Mutating a minibinder against an antibiotic biosynthesis monooxygenase

The starting design is a 72-residue minibinder that lies against an antibiotic biosynthesis monooxygenase from Bacteroidota.

Target sequence: MFKYFIIIYLMVVLPFTINAEENVGQDMIRNDSINMEQVIRIADIEVYPEYLSDFLKAAKEIAATSIREEAGVVCLFPCQEKGDSTRFRIVEIYASQAAYQHHIQTSHFLLYKQKTLKMVRTLKLNDVTPLNVEDMTILFKRVKGIK

Starting binder sequence: MEEEILRLMLELAKKFAEKVKKNPKYLGFQIVGFEDPKGNPKIRVGLIQRSGSSIEEIFYEYSLEDAKKALQ

Predicted structure:
Amino acid sequence: MFKYFIIIYLMVVLPFTINAEENVGQDMIRNDSINMEQVIRIADIEVYPEYLSDFLKAAKEIAATSIREEAGVVCLFPCQEKGDSTRFRIVEIYASQAAYQHHIQTSHFLLYKQKTLKMVRTLKLNDVTPLNVEDMTILFKRVKGIK
Amino acid sequence: MEEEILRLMLELAKKFAEKVKKNPKYLGFQIVGFEDPKGNPKIRVGLIQRSGSSIEEIFYEYSLEDAKKALQ
């Protein structure tokens, strides 16, 4: 079958100002990384119906691989809407902007984008403010030794 | 033809790379060639932009003929 995958991923590198943000984040990733410089987003993705099965597999795979292999990926929690199976919401938490930038440059992320670029009808990543930062460790209890 | 698809993709990538350089709101782009469910060759570009408190992807999809027209 025809399968030409030329992934030309050109990130706009803002040369010097981005470096200042990344440098500040380096020291903050230690003890308070989850609270101070986290990148928290809710992704809103609509998928063409003919690709639902393939997208579901890809979304599960990228979430599992990223959590397993990247310490800076705190949460990738993909959910499919029951009322509209073409709609997905993903809660994404990265330890820092640098962790997010690393994530989108990994081979598993680039492969995910290559596979799914034809499947996605709309994509929006909304920056959000967490309301219960003080309670995050008890909401899932996995970070603090949930049994 | 595979060579034509690859050539069109490279030319489109040059066009979008220049577009991204001209406006800092654009964070980058991705491009793939594929066959749709009917077997027709297509090229799809995802242009990534910052829009306030959101990151959005704008999609452009081309038949081979659409790609040729866009590059003229």

The binder's first helix and first strand cover the largely hydrophobic target segment from Phe2 to Val12. Its third strand pairs with the target strand around Leu123 to Asp127, while its second strand contributes Arg44 and Arg50 to the interface. All structures and binding effects here are computed rather than measured, however plausible they seem. Each mutant alters the binder and is compared with the baseline, the best design up to that point.

The mutant p.Tyr26Asn + p.Phe29Val is expected to be a stronger binder. In the first strand, Phe29 rested against target Ile8 and Leu10. Val29 keeps the Leu10 contact and adds a backbone hydrogen bond to it, perhaps because a small, branched side chain favors strand pairing. Loop position 26 makes no lasting contact in either form, but its contribution cannot be separated. Both mutations enter the baseline.

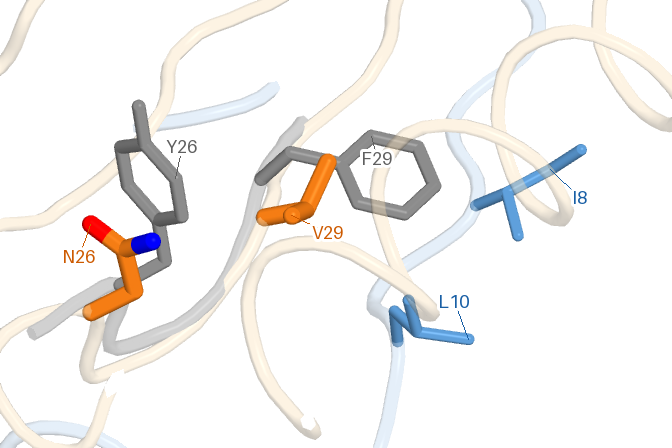
The p.Tyr26Asn + p.Phe29Val mutant near target Ile8 and Leu10, with old side chains gray, new ones orange and target residues blue. Each close-up shows one of several predicted models, with close polar atoms joined by dashes; the text follows the consensus of the predictions, so the two can differ.

With p.Arg50His + p.Ser53Arg, predicted binding is reduced. His50 loses the salt bridge that Arg50 made with target Asp127, and binder Ser54 loses its hydrogen bond to target Asn126. Arg53 preserves the loop's backbone bond to Asp127, but its charge supplies no replacement bridge.

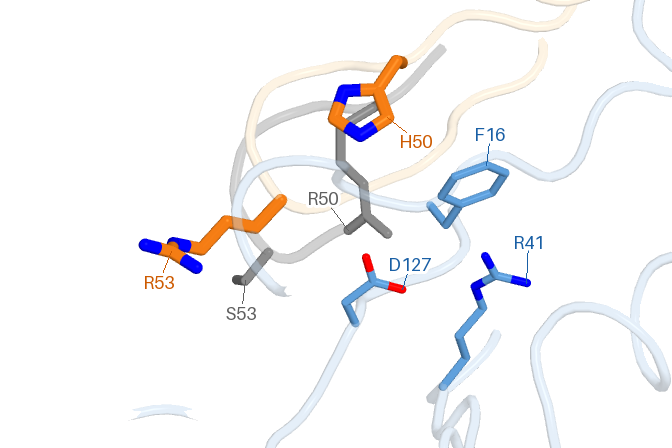
The p.Arg50His + p.Ser53Arg mutant near target Phe16, Arg41 and Asp127.

For p.Phe34Leu + p.Glu35Phe, predicted affinity is much lower. Phe34 lay against target Lys118, and Glu35 against target Met1. The mutant cannot be placed reliably on the target, so neither new side chain can be assigned contacts or blame.

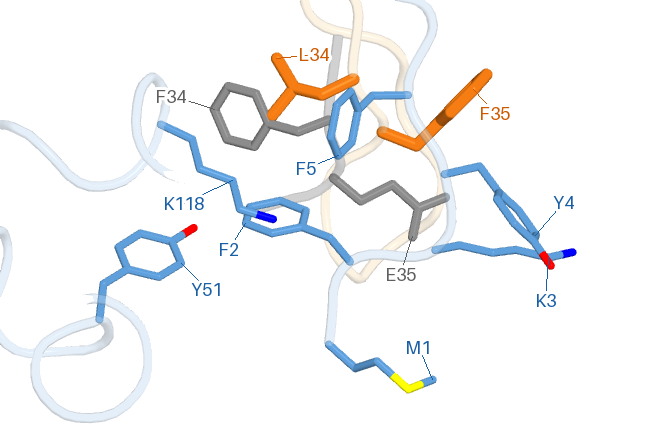
The p.Phe34Leu + p.Glu35Phe mutant near target Met1, Tyr51 and Lys118.

The pair p.Met9Gln + p.Phe34Leu is predicted to impair binding severely. In the helix, Gln9 trades methionine's hydrophobic contact with target Ile6 for packing and a hydrogen bond at target Tyr4. Leu34 still touches target Lys118, but binder Arg44 loses its hydrogen bond to target Tyr48. Both mutants containing Leu34 fare badly, which hints that the aromatic ring matters, although neither isolates it.

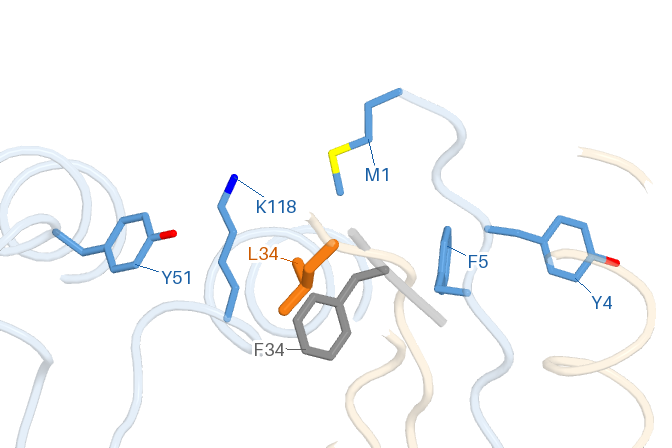
The p.Phe34Leu site near target Tyr51 and Lys118.

With p.Gly33Pro, predicted binding is essentially unchanged. Gly33, in the first strand, only grazed target Tyr4, Phe5 and Ile6, whereas the proline ring settles against target Phe2 and Ile6. The extra packing brings no clear benefit, and the baseline keeps glycine.

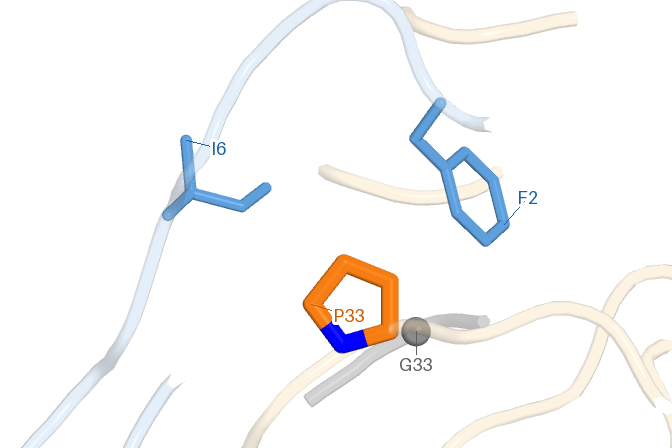
The p.Gly33Pro site beside target Phe2 and Ile6.

The mutant p.Glu35Lys + p.Arg44Tyr is far less likely to bind, by the model. Arg44 donated hydrogen bonds to target Tyr48 and to the backbone of target Leu117 and Val120, a network that tyrosine's hydroxyl could hardly reproduce. Lys35 also reverses a charge beside target Met1. No dependable arrangement emerges to distinguish these effects.

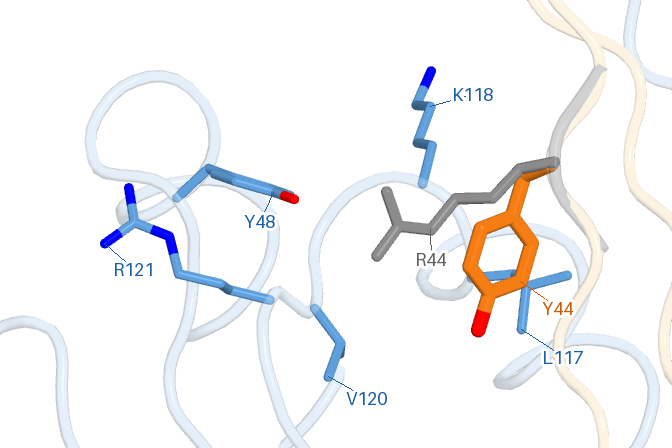
The p.Arg44Tyr site, laid onto the earlier design's pose, near target Tyr48, Leu117 and Val120.

Predicted affinity is lower for p.Glu2Met + p.Glu56Gln. Near the start of the helix, Glu2 touched and hydrogen-bonded to target Tyr4, and Met2 does neither. Gln56, in the third strand, still lies against target Lys124 but lacks a complementary charge. Either loss could contribute.

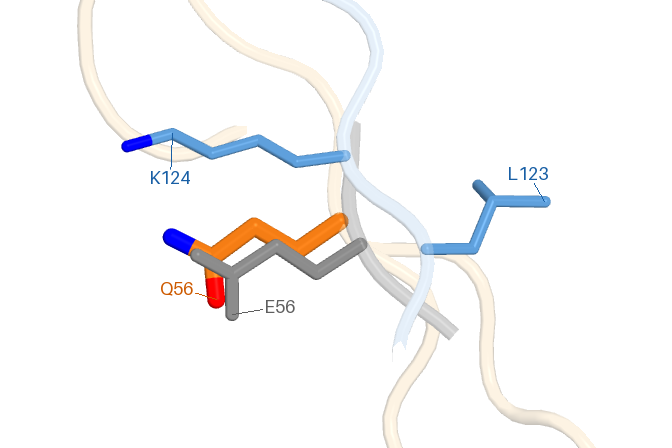
The p.Glu56Gln site beside target Leu123 and Lys124.

The substitution p.Arg50Lys is predicted to impair binding. Lysine retains the positive charge yet loses the salt bridge to target Asp127, as histidine did. Arginine's longer reach and broad guanidinium group probably make that bridge possible, outweighing any repulsion from nearby target Arg41.

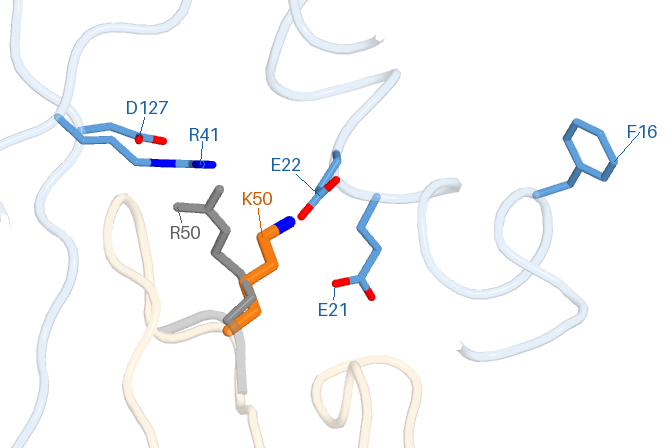
The p.Arg50Lys site near target Arg41 and Asp127.

The mutant p.Leu10Tyr + p.Gly33Pro is expected to be a weaker binder. Binder Leu10 touched target Ile8 from the helix. The larger Tyr10 finds no stable contact, and neighboring Met9 loses target Ile6. Pro33 meets target Phe2 and was neutral alone, so tyrosine is the likelier cause.

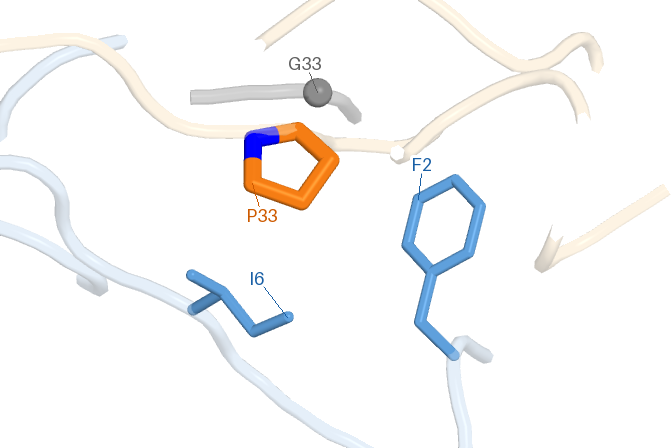
The p.Gly33Pro site beside target Phe2 and Ile6.

With p.Val32Trp + p.Gly39Val, predicted binding is greatly reduced. Val32 sat against target Leu117, while Gly39 had no persistent contact, and the mutant's position on the target is uncertain. Tryptophan may crowd the interface, or valine may strain a backbone that needs glycine.

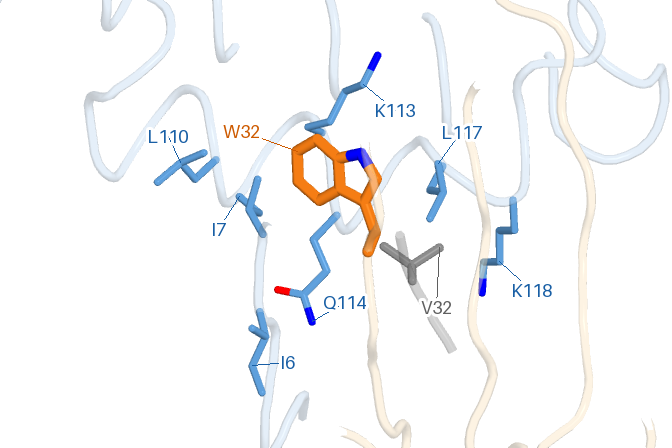
The p.Val32Trp site near target Ile7, Gln114 and Leu117.

Predicted binding is also reduced by p.Met9Phe + p.Glu35Trp. Phe9 touches target Ile8 in place of Ile6, and Trp35 touches target Phe5 in place of Met1. These larger side chains exchange partners without extending the interface, and the contacts do not show which is responsible.

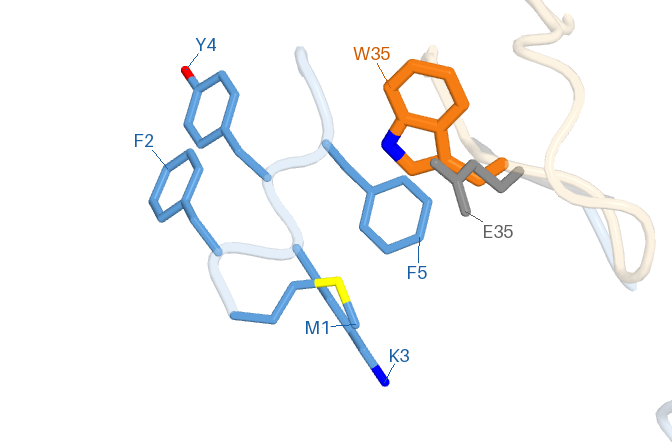
The p.Glu35Trp site near target Met1 and Phe5.

The mutant p.Val32Lys is expected to be a much weaker binder. It replaces the valine against target Leu117 with a long, charged side chain, and no reliable complex results. Burying a charge near target Lys113 and Lys118 is plausibly costly. Together with the tryptophan mutant, this suggests a site suited to a compact hydrophobic residue.

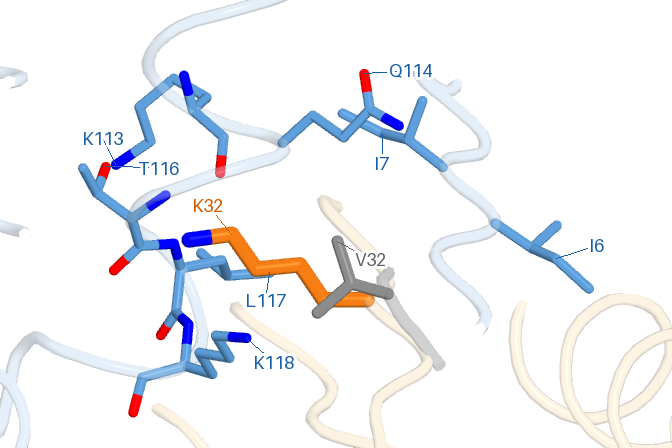
The p.Val32Lys site, laid onto the earlier design's pose, near target Lys113, Leu117 and Lys118.

For p.Gly28Thr + p.Val29Glu, predicted affinity is far lower. Gly28 just brushed target Val12, and Val29 paired with target Leu10. The mutant's placement is unresolved, but added bulk at 28 or a charge against this hydrophobic segment could disrupt strand pairing.

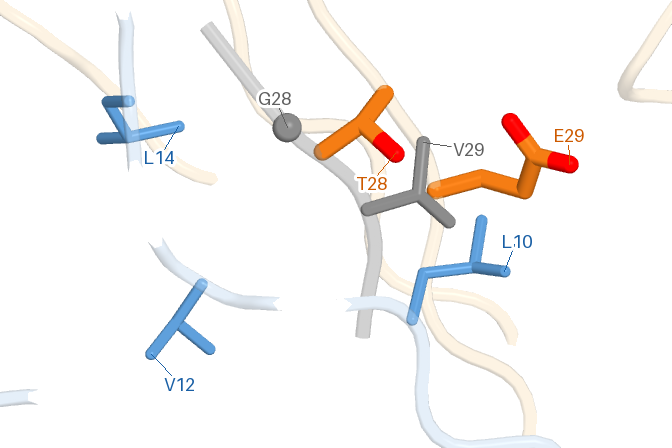
The p.Gly28Thr + p.Val29Glu mutant near target Leu10, Val12 and Leu14.

With p.Gln30Ala, predicted binding is improved. Gln30 lay against target Tyr9, Lys113 and Leu117, whereas Ala30 touches target Ile7 and Lys113. A methyl group may let the first strand sit more comfortably, without a polar amide confined among mostly nonpolar neighbors. Ala30 joins the baseline.

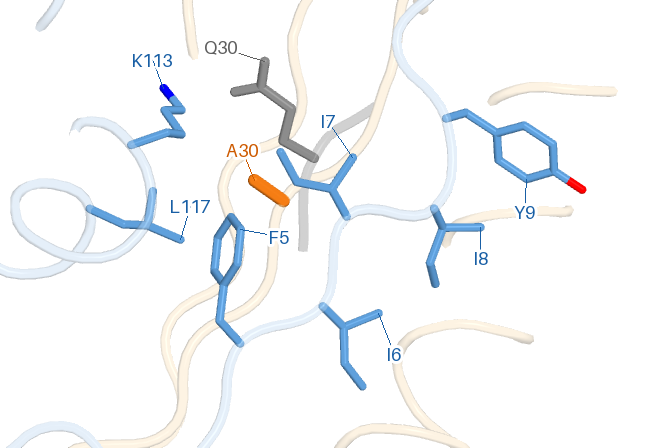
The p.Gln30Ala site near target Ile7, Tyr9, Lys113 and Leu117.

The mutant p.Glu56Asp + p.Phe59Leu is much less likely to bind, by the model. In this baseline, Glu56 forms a salt bridge with target Lys124, and Phe59 covers target Leu117, Val120, Arg121 and Thr122. Both replacements are smaller and may fall short of their partners, though no trustworthy structure emerges to test this.

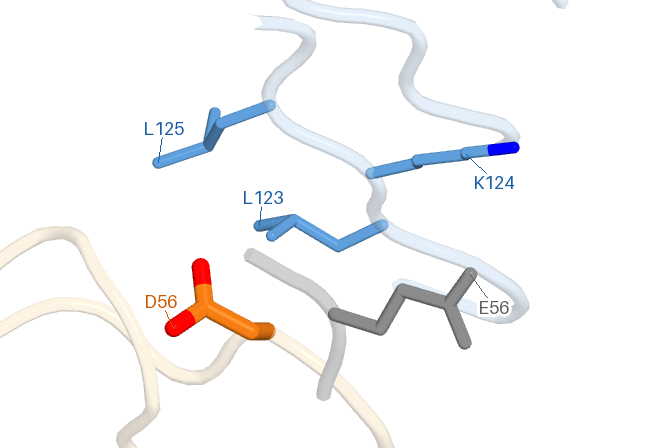
The p.Glu56Asp site, laid onto the earlier design's pose, beside target Leu123, Lys124 and Leu125.

The combination p.Gly46Phe + p.Ser53Tyr is predicted to impair binding greatly. In the second strand, Phe46 presses against target Leu117, which glycine scarcely reached, and binder Arg44 loses its hydrogen bond to that residue's backbone. Binder Ala30 also leaves target Lys113. Tyr53 keeps the backbone bond to target Asp127, so crowding at 46 is a reasonable but unproven explanation.

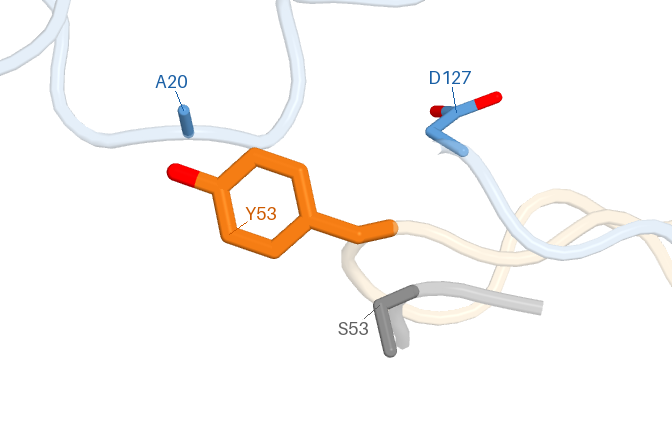
The p.Ser53Tyr site near target Ala20 and Asp127.

Predicted binding is about the same with p.Leu6Phe. Leu6 rested on target Tyr4, while the phenylalanine only skims target Ile6. This helix position appears tolerant, and the baseline retains leucine.

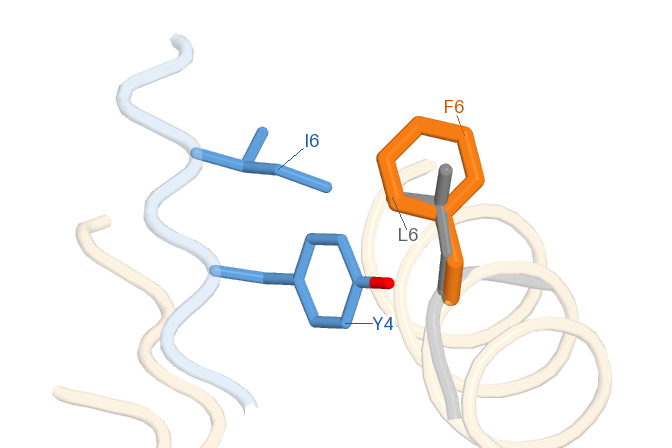
The p.Leu6Phe site near target Tyr4 and Ile6.

For p.Gly33Pro + p.Pro41Trp, predicted affinity is higher. Pro33 gives up glycine's backbone hydrogen bond to target Tyr4 but packs against target Phe2 and Ile6. Trp41 reaches target Met1 and Phe2 from a position that had no regular contact, and binder Glu2 and Ile5 also close around Phe2. Proline alone was neutral in an earlier baseline, so tryptophan probably helps, possibly in cooperation with it. Both mutations are carried forward.

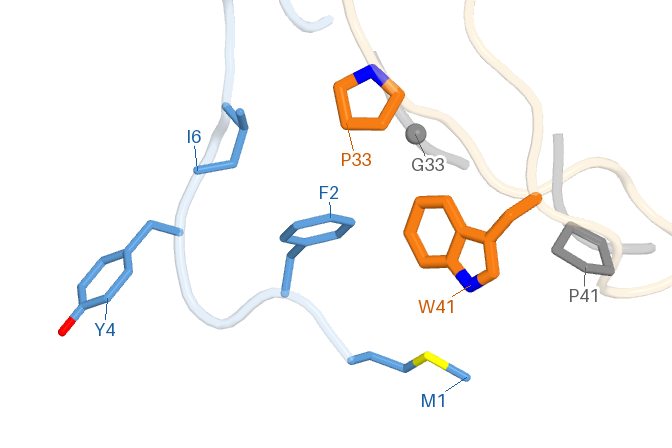
The p.Gly33Pro + p.Pro41Trp mutant near target Met1, Phe2, Tyr4 and Ile6.

The mutation p.Ile48Thr leaves predicted binding roughly unchanged. The smaller, polar threonine loses isoleucine's contact with target Met11, and binder Val29 and Trp41 shed some packing. These contacts seem dispensable here, and the baseline keeps Ile48.

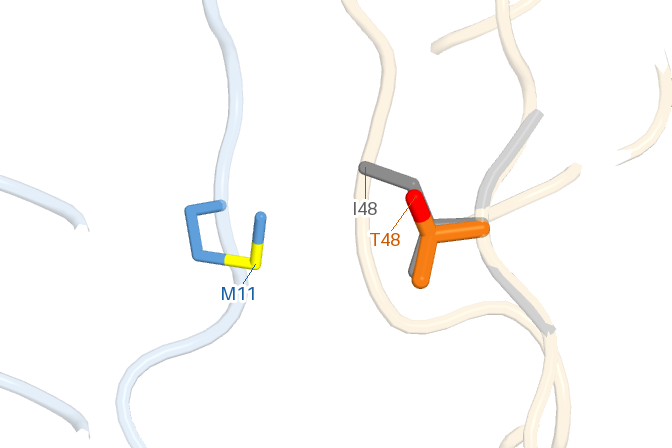
The p.Ile48Thr site beside target Met11.

The best design is therefore p.Tyr26Asn + p.Phe29Val + p.Gln30Ala + p.Gly33Pro + p.Pro41Trp. It is expected to be a much stronger binder than the starting design, and its interface is modelled with confidence.

Final binder sequence: MEEEILRLMLELAKKFAEKVKKNPKNLGVAIVPFEDPKGNWKIRVGLIQRSGSSIEEIFYEYSLEDAKKALQ

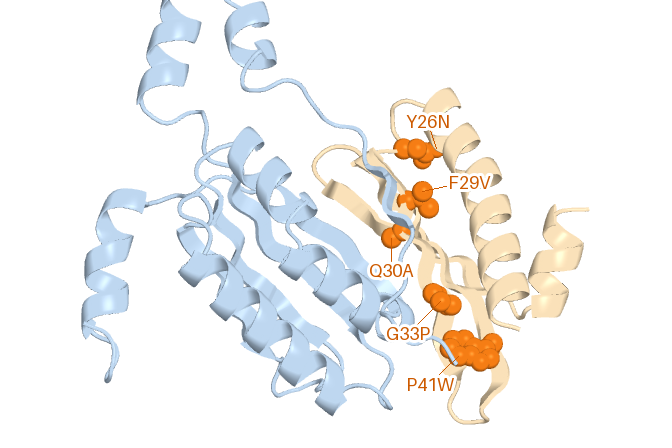
The whole final complex, with the target pale blue, the binder pale orange and side chains that differ from the start shown as orange spheres.

For this target, the predictions favor a binder that pairs backbones along two stretches. Binder Leu27, Val29 and Ile31 bond to target Val12, Leu10 and Ile8, while binder Ser53, Ile55 and Glu57 bond to target Asp127, Leu125 and Leu123. The first strand does best with compact nonpolar side chains at 29, 30 and 32. Binder Met9 and Leu10 cover target Ile6 and Ile8, and Pro33 with Trp41 encloses target Phe2.

On the other side, the predictions favor keeping aromatic Phe34 against target Lys118 and Phe59 against the patch around target Leu117. Polar contacts call for long side chains: binder Arg44 for target Tyr48 and the Leu117 and Val120 backbone, Arg50 for target Asp127, and Glu56 and Glu57 beside target Lys124 and Lys113. Binder positions 6 and 48 tolerate the replacements tried. The clearest changes to avoid are a positive charge at 32 and lysine in place of Arg50. Paired mutations also caution against a charge at 29, added bulk at 10, 28, 32 or 46, and smaller side chains at 34, 56 or 59.